The target is an anti-anti-sigma regulatory factor (antagonist of anti-sigma factor).

Target sequence: MTKIAYPRVLVETIHGVTIANFADTEILNEEVIGEIDEQLQELIGGLGQADLLLNFREVRLMSSTMLAVLLKFARRVSAAQGRLKLCCIAPDLAQVFKITRFDRIFEIYDEESKALDSF

Starting minibinder: SRRRRELYEELRRRIRELMEERGISNDEEFDRLVEFAFEVVTGRIKDLREIAHRLRDFDPEVLVGFFELIFDIKEQ

Co-folded model of the target and the binder:
Amino acid sequence: MTKIAYPRVLVETIHGVTIANFADTEILNEEVIGEIDEQLQELIGGLGQADLLLNFREVRLMSSTMLAVLLKFARRVSAAQGRLKLCCIAPDLAQVFKITRFDRIFEIYDEESKALDSF
Amino acid sequence: SRRRRELYEELRRRIRELMEERGISNDEEFDRLVEFAFEVVTGRIKDLREIAHRLRDFDPEVLVGFFELIFDIKEQ
Repeated sequence: MTKIAYPRVLVETIHGVTIANFADTEILNEEVIGEIDEQLQELIGGLGQADLLLNFREVRLMSSTMLAVLLKFARRVSAAQGRLKLCCIAPDLAQVFKITRFDRIFEIYDEESKALDSF
Repeated sequence: SRRRRELYEELRRRIRELMEERGISNDEEFDRLVEFAFEVVTGRIKDLREIAHRLRDFDPEVLVGFFELIFDIKEQ
């Protein structure tokens, strides 16, 4: 089994849930987003069916290109019969998710512990 | 470019279908939504706060699934 390092997506496992913590404060430029996309795809490719939690605690800003990455990732998780939840989205960013209707697509929790309990 | 024109034409077709499925037949709103979708998928608008501001002018019913649609078209 090869050890895989995910510098932009820091992975841990708690109670059978795989938590992907975004390390970047600003997810704006295409190189950063492309690396995140690759790391998320490698993660789900290695896991298969999984309960996954994306933690946005460090994230302050992100672009619309990152929304596309999140939608792509959600489809891959669903196709593998897994579950995907999000947490710790900063309030100003959460308001954007509400206006764009992403809050209807994603199950979003304000705290990691609440998200973990919901699986 | 031809790729850009093909993208625009596909956006028009799919957005028209979406609006018709939901009983929405406002031609001005359709034209504005297509232009907005094109700006998002070509990267002319990337700032999420600007995107959210622009979306306040549209019927909220049209926006359900809208981003999934336009990003699917971009990936073709």

Every structure and binding outcome described here is a computational prediction, not a measurement.

## Variant 1: L55->F, R56->H, V64->M

Mutating the binder with L55->F, R56->H and V64->M is expected to reduce affinity greatly. In the starting design, our reference, L55 in helix 3 rests against target I99 and T100, while R56 grazes target I99 and V64, in helix 4, grazes target R104. The variant cannot be placed reliably on the target, and no single mutation can be blamed.

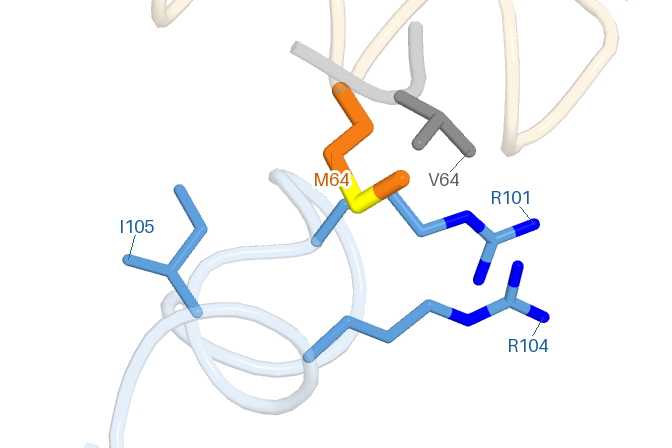
V64->M laid onto the reference pose near target R101, R104 and I105, with the old side chain gray, the new one orange and target residues blue. Each close-up shows one of several predicted models, with close polar atoms joined by dashes; the text goes by what most predictions agree on, which may be fewer bonds.

## Variant 2: P60->V

P60->V, in binder helix 4, is predicted to boost binding substantially. Proline only brushes target R101, whereas valine packs against both R101 and F102, probably offering a better nonpolar fit. The binder also shifts: its R56 and F58 gain backbone hydrogen bonds to target R101, and its L63 meets target T100. In exchange, binder K46 loses its backbone hydrogen bond to target S64, and binder L48 and L55 leave target L67 and T100, respectively. This variant becomes the reference.

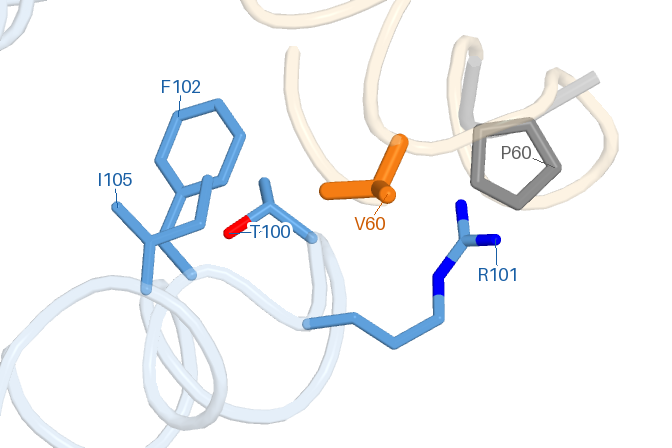
P60->V with target T100, R101, F102 and I105, the old binder laid onto the new pose.

## Variant 3: E28->D, V60->P, F71->A

With E28->D, V60->P and F71->A, predicted binding is sharply reduced. Binder E28, in helix 2, has no stable target contact, but F71, in helix 4, lies across target T65, A68, V69 and K72. No dependable binding mode emerges, plausibly because alanine cannot cover that surface and proline undoes the packing gained at position 60.

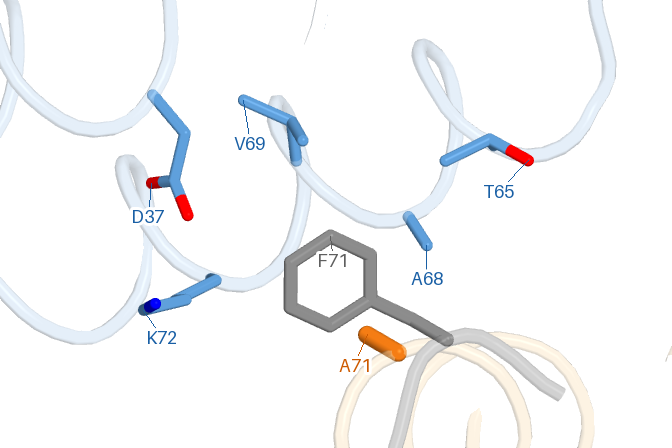
F71->A beside target D37, T65, A68, V69 and K72.

## Variant 4: A52->E, V60->P, F71->A

Combining A52->E with V60->P and F71->A is predicted to diminish binding severely. Binder A52, in helix 3, sits against target I99, a hydrophobic neighbour unlikely to suit a carboxylate. The variant has no reliable placement, however, and the other two mutations could account for that.

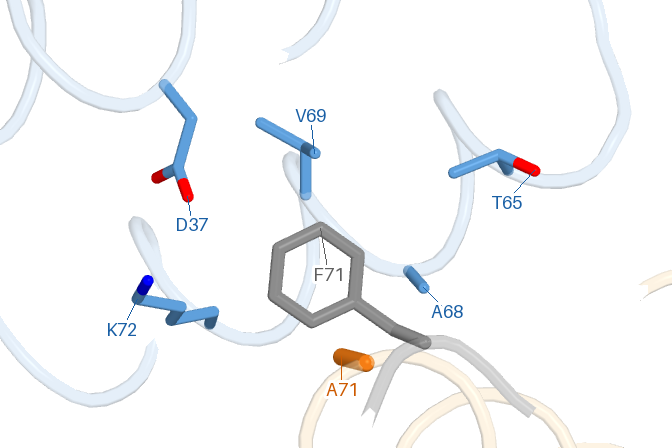
F71->A and the surrounding target residues D37, T65, A68, V69 and K72.

## Variant 5: L55->M

L55->M alone is expected to reduce affinity considerably. In the shifted pose, leucine and methionine at this binder position both merely skim target R101, so the contacts do not explain the loss. Leucine may instead support the binder's own helical packing.

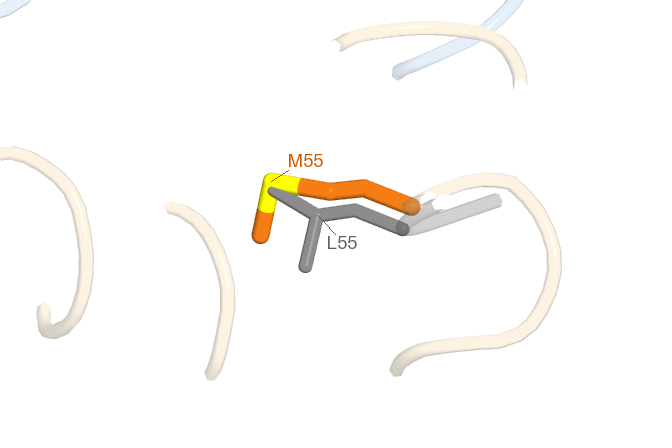
L55->M, with no target residue close enough to be drawn.

## Variant 6: R56->E, V60->P, F71->A

Predicted binding is much reduced by R56->E, V60->P and F71->A. In the reference, binder R56 and V60 both engage target R101, while binder F71 covers the patch around target A68. Disturbing both areas at once may be why no convincing complex forms.

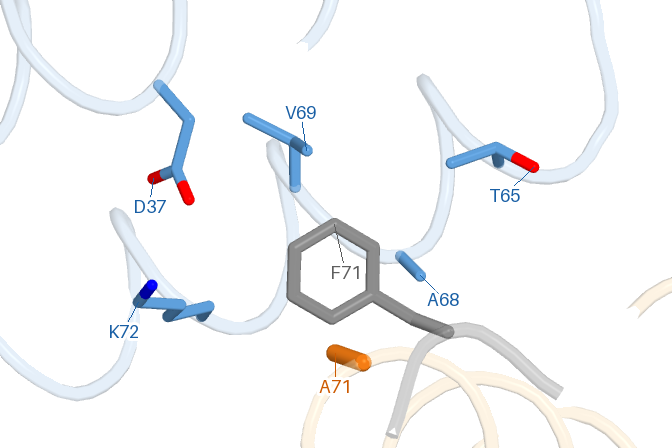
F71->A shown against target D37, T65, A68, V69 and K72.

## Variant 7: L63->M, E68->D, F71->W

The helix 4 mutations L63->M, E68->D and F71->W are predicted to diminish binding strongly. Binder M63 still contacts target T100 and F102. The shorter D68 keeps the salt bridge to target R75 but no longer packs against it. Tryptophan reaches target I33 and D37 while leaving K72, and binder V60 loses target F102. The lost packing may outweigh the larger ring's reach, though the three effects cannot be separated.

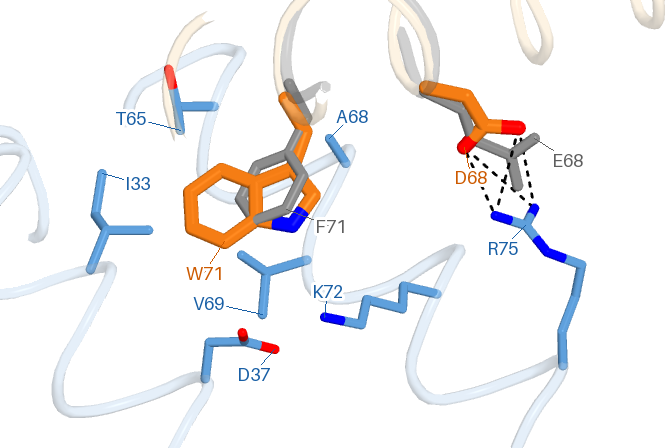
F71->W and E68->D with target I33, D37, T65, A68, V69, K72 and R75.

## Variant 8: G65->D

G65->D, in binder helix 4, is expected to reduce affinity. Glycine makes no consistent target contact, and aspartate only grazes target R75, without a salt bridge. Binder L48 regains target L67, so the contacts offer no clear cause.

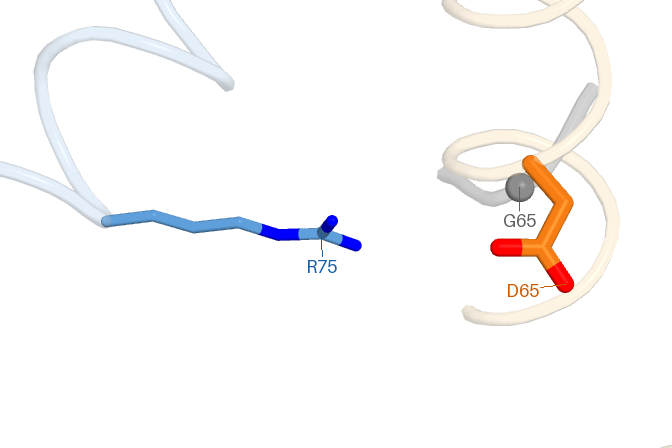
G65->D near target R75.

## Variant 9: R49->F, I51->T, L55->G

When helix 3 carries R49->F, I51->T and L55->G, predicted binding is greatly reduced. The original binder residues make only light contacts: R49 with target D92 and V96, I51 with target S64, and L55 with target R101. The variant finds no well-defined position, perhaps because glycine and threonine destabilize the helix.

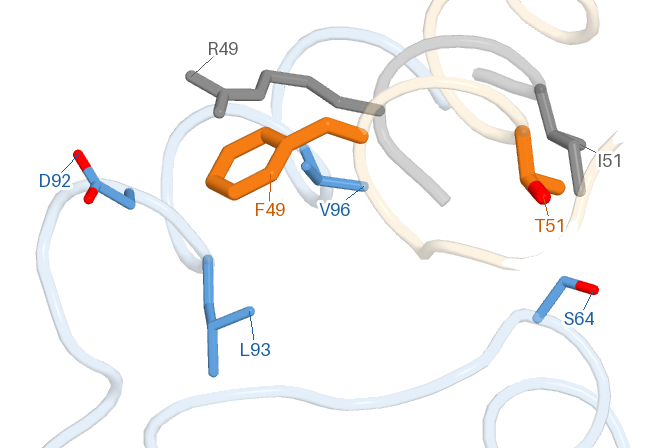
R49->F and I51->T with target S64, D92, L93 and V96.

## Variant 10: R56->E

By itself, R56->E is predicted to diminish binding markedly. Glutamate keeps the backbone hydrogen bond to target R101 and adds packing against target I99. Binder L48 gains contacts with target M62 and L67, as does binder R49 with target L93. These gains leave the result unexplained, although the charge reversal may upset electrostatics within the binder or across the interface.

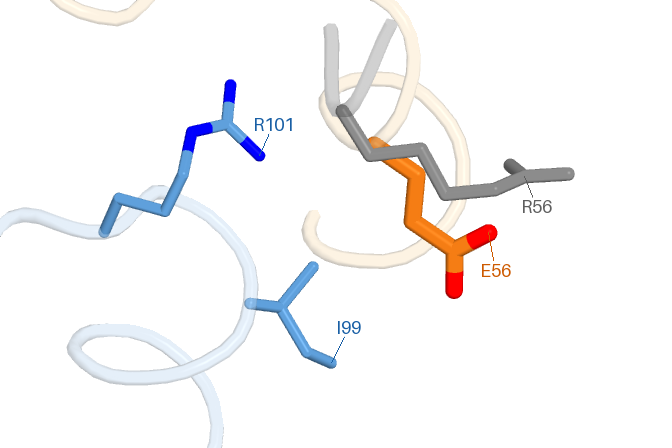
R56->E beside target I99 and R101.

## Variant 11: D47->T

The binder loop mutation D47->T is expected to reduce affinity steeply. Aspartate has no persistent target contact, yet with threonine the binder's placement becomes uncertain. Aspartates often cap the start of a helix, and this one directly precedes helix 3, so its role may be structural.

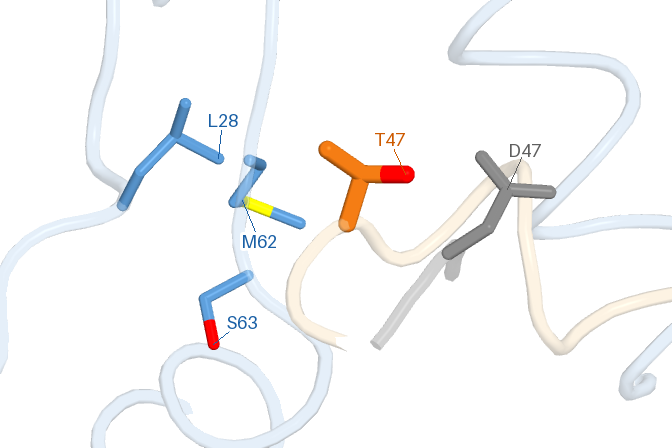
D47->T near target L28, M62 and S63.

## Variant 12: R49->M, A52->K, V60->P

Together, R49->M, A52->K and V60->P leave predicted binding heavily reduced. There is no trustworthy complex to inspect. Lysine may fit poorly where binder A52 meets target I99, and proline probably forfeits valine's packing against target R101 and F102.

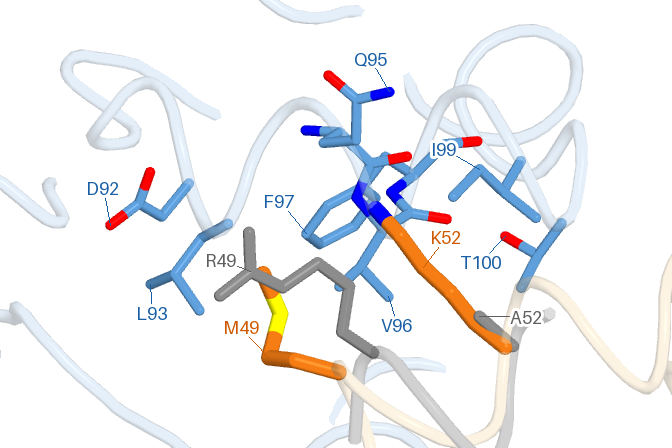
A52->K and R49->M laid onto the reference pose, with target residues including Q95, V96 and I99.

## Variant 13: L55->G

L55->G is predicted to diminish binding by a wide margin. The glancing contact with target R101 persists while neighbours readjust: binder L48 trades target S63 for L67, and binder I51 and A52 gain target S64 and V96, respectively. Since methionine also fares badly here, leucine's shape may matter for supporting helix 3.

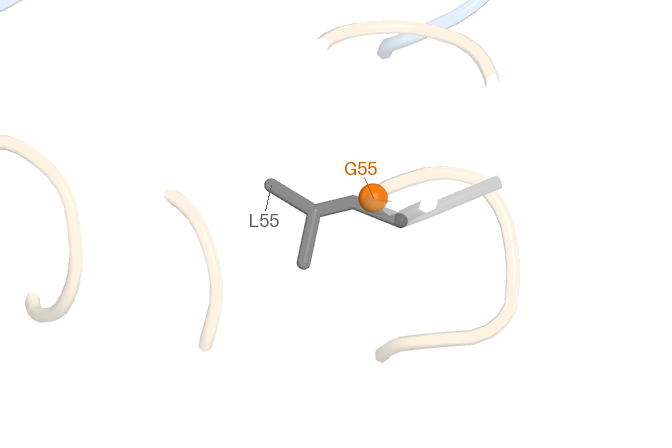
L55->G, with no target residue near enough to show.

## Variant 14: H53->I, V60->L, F71->L

H53->I, V60->L and F71->L are jointly expected to enhance affinity. In binder helix 3, isoleucine packs against target I99, which histidine only brushed. The longer L60 keeps target R101 and F102 and reaches I105. Binder L71 covers less than phenylalanine but retains target A68 and V69. Elsewhere, binder F67 gains target L71, and binder E75 forms a salt bridge with target K72. Better hydrophobic coverage plausibly drives the gain, and all three mutations enter the reference.

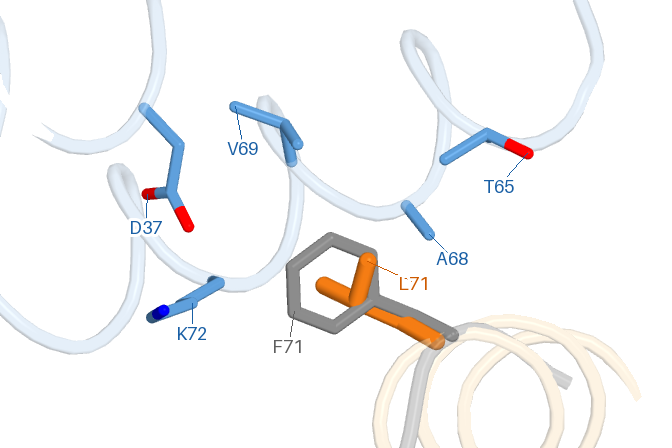
F71->L with target D37, T65, A68, V69 and K72.

## Variant 15: R56->Q, F58->Y, F67->Y

Predicted binding is drastically reduced with R56->Q, F58->Y and F67->Y. Binder Q56 loses arginine's packing against target I99 and its backbone hydrogen bond to R101, while Y58, in a binder loop, keeps its own bond. In helix 4, Y67 hydrogen-bonds to the backbone of target T100 and reaches I105, but leaves target S64, L67 and A68.

The pose moves too: binder D47 bonds to target S64, and binder L48 abandons target M62, S63 and S64 for L67 and A68. Accommodating a hydroxyl in a largely nonpolar site may contribute, but no variant isolates it.

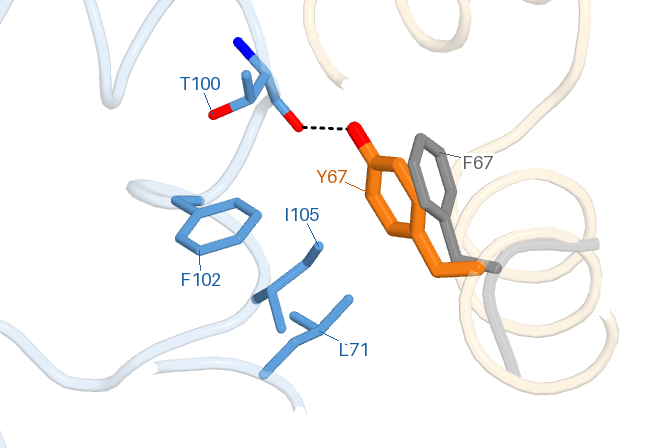
F67->Y with target L71, T100, F102 and I105, the old binder laid onto the new pose.

## Variant 16: R49->M, V62->L, E68->I

With R49->M, V62->L and E68->I, predicted binding is improved. Where binder R49 only grazed target V96, methionine lies along target Q95, V96 and I99. Binder I68 gives up the salt bridge to target R75 but packs against both that residue and target L71, suggesting that nonpolar contact can replace the charge pair. Binder position 62, in helix 4, has no lasting target contact before or after. All three are carried forward, their individual shares unknown.

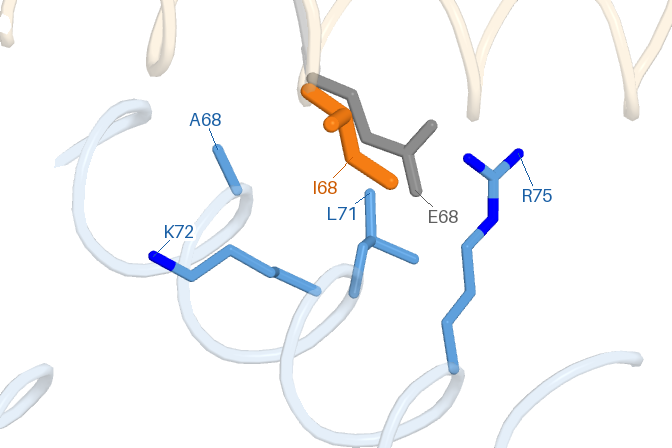
E68->I beside target A68, L71, K72 and R75.

## What this target wants

Variant 16 is the best design overall, with a confidently modelled interface and predicted binding greatly improved over the start.

Final sequence: SRRRRELYEELRRRIRELMEERGISNDEEFDRLVEFAFEVVTGRIKDLMEIAIRLRDFDLELLVGFFILILDIKEQ

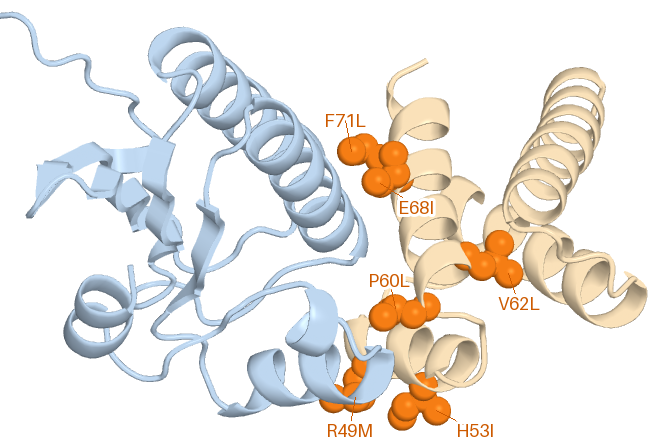
The final complex, with the target pale blue, the binder pale orange and side chains that differ from the start as orange spheres.

The predictions favor a largely hydrophobic face on binder helices 3 and 4. Position 60 gives the clearest lesson: an aliphatic side chain against target R101 and F102 is preferred to proline. On helix 3, binder M49, a small A52 and I53 gather around target I99, while binder L48 covers target M62 to S64. On helix 4, binder L63, V64 and F67 surround target F102. Binder I68 and L71 extend the face along the target helix bearing A68, L71 and R75, though both arrived alongside other mutations.

Polar contacts border this face. Binder R56 and F58 make backbone hydrogen bonds to target R101, and binder K74 and E75 pair with target E30 and K72, respectively.

The predictions also favor keeping binder D47, L55 and G65, despite their scant target contact, and disfavor glutamate at 56. More tentatively, since these appear only in combinations, they argue against charged residues at binder position 52, tyrosine at 67, and alanine or tryptophan at 71.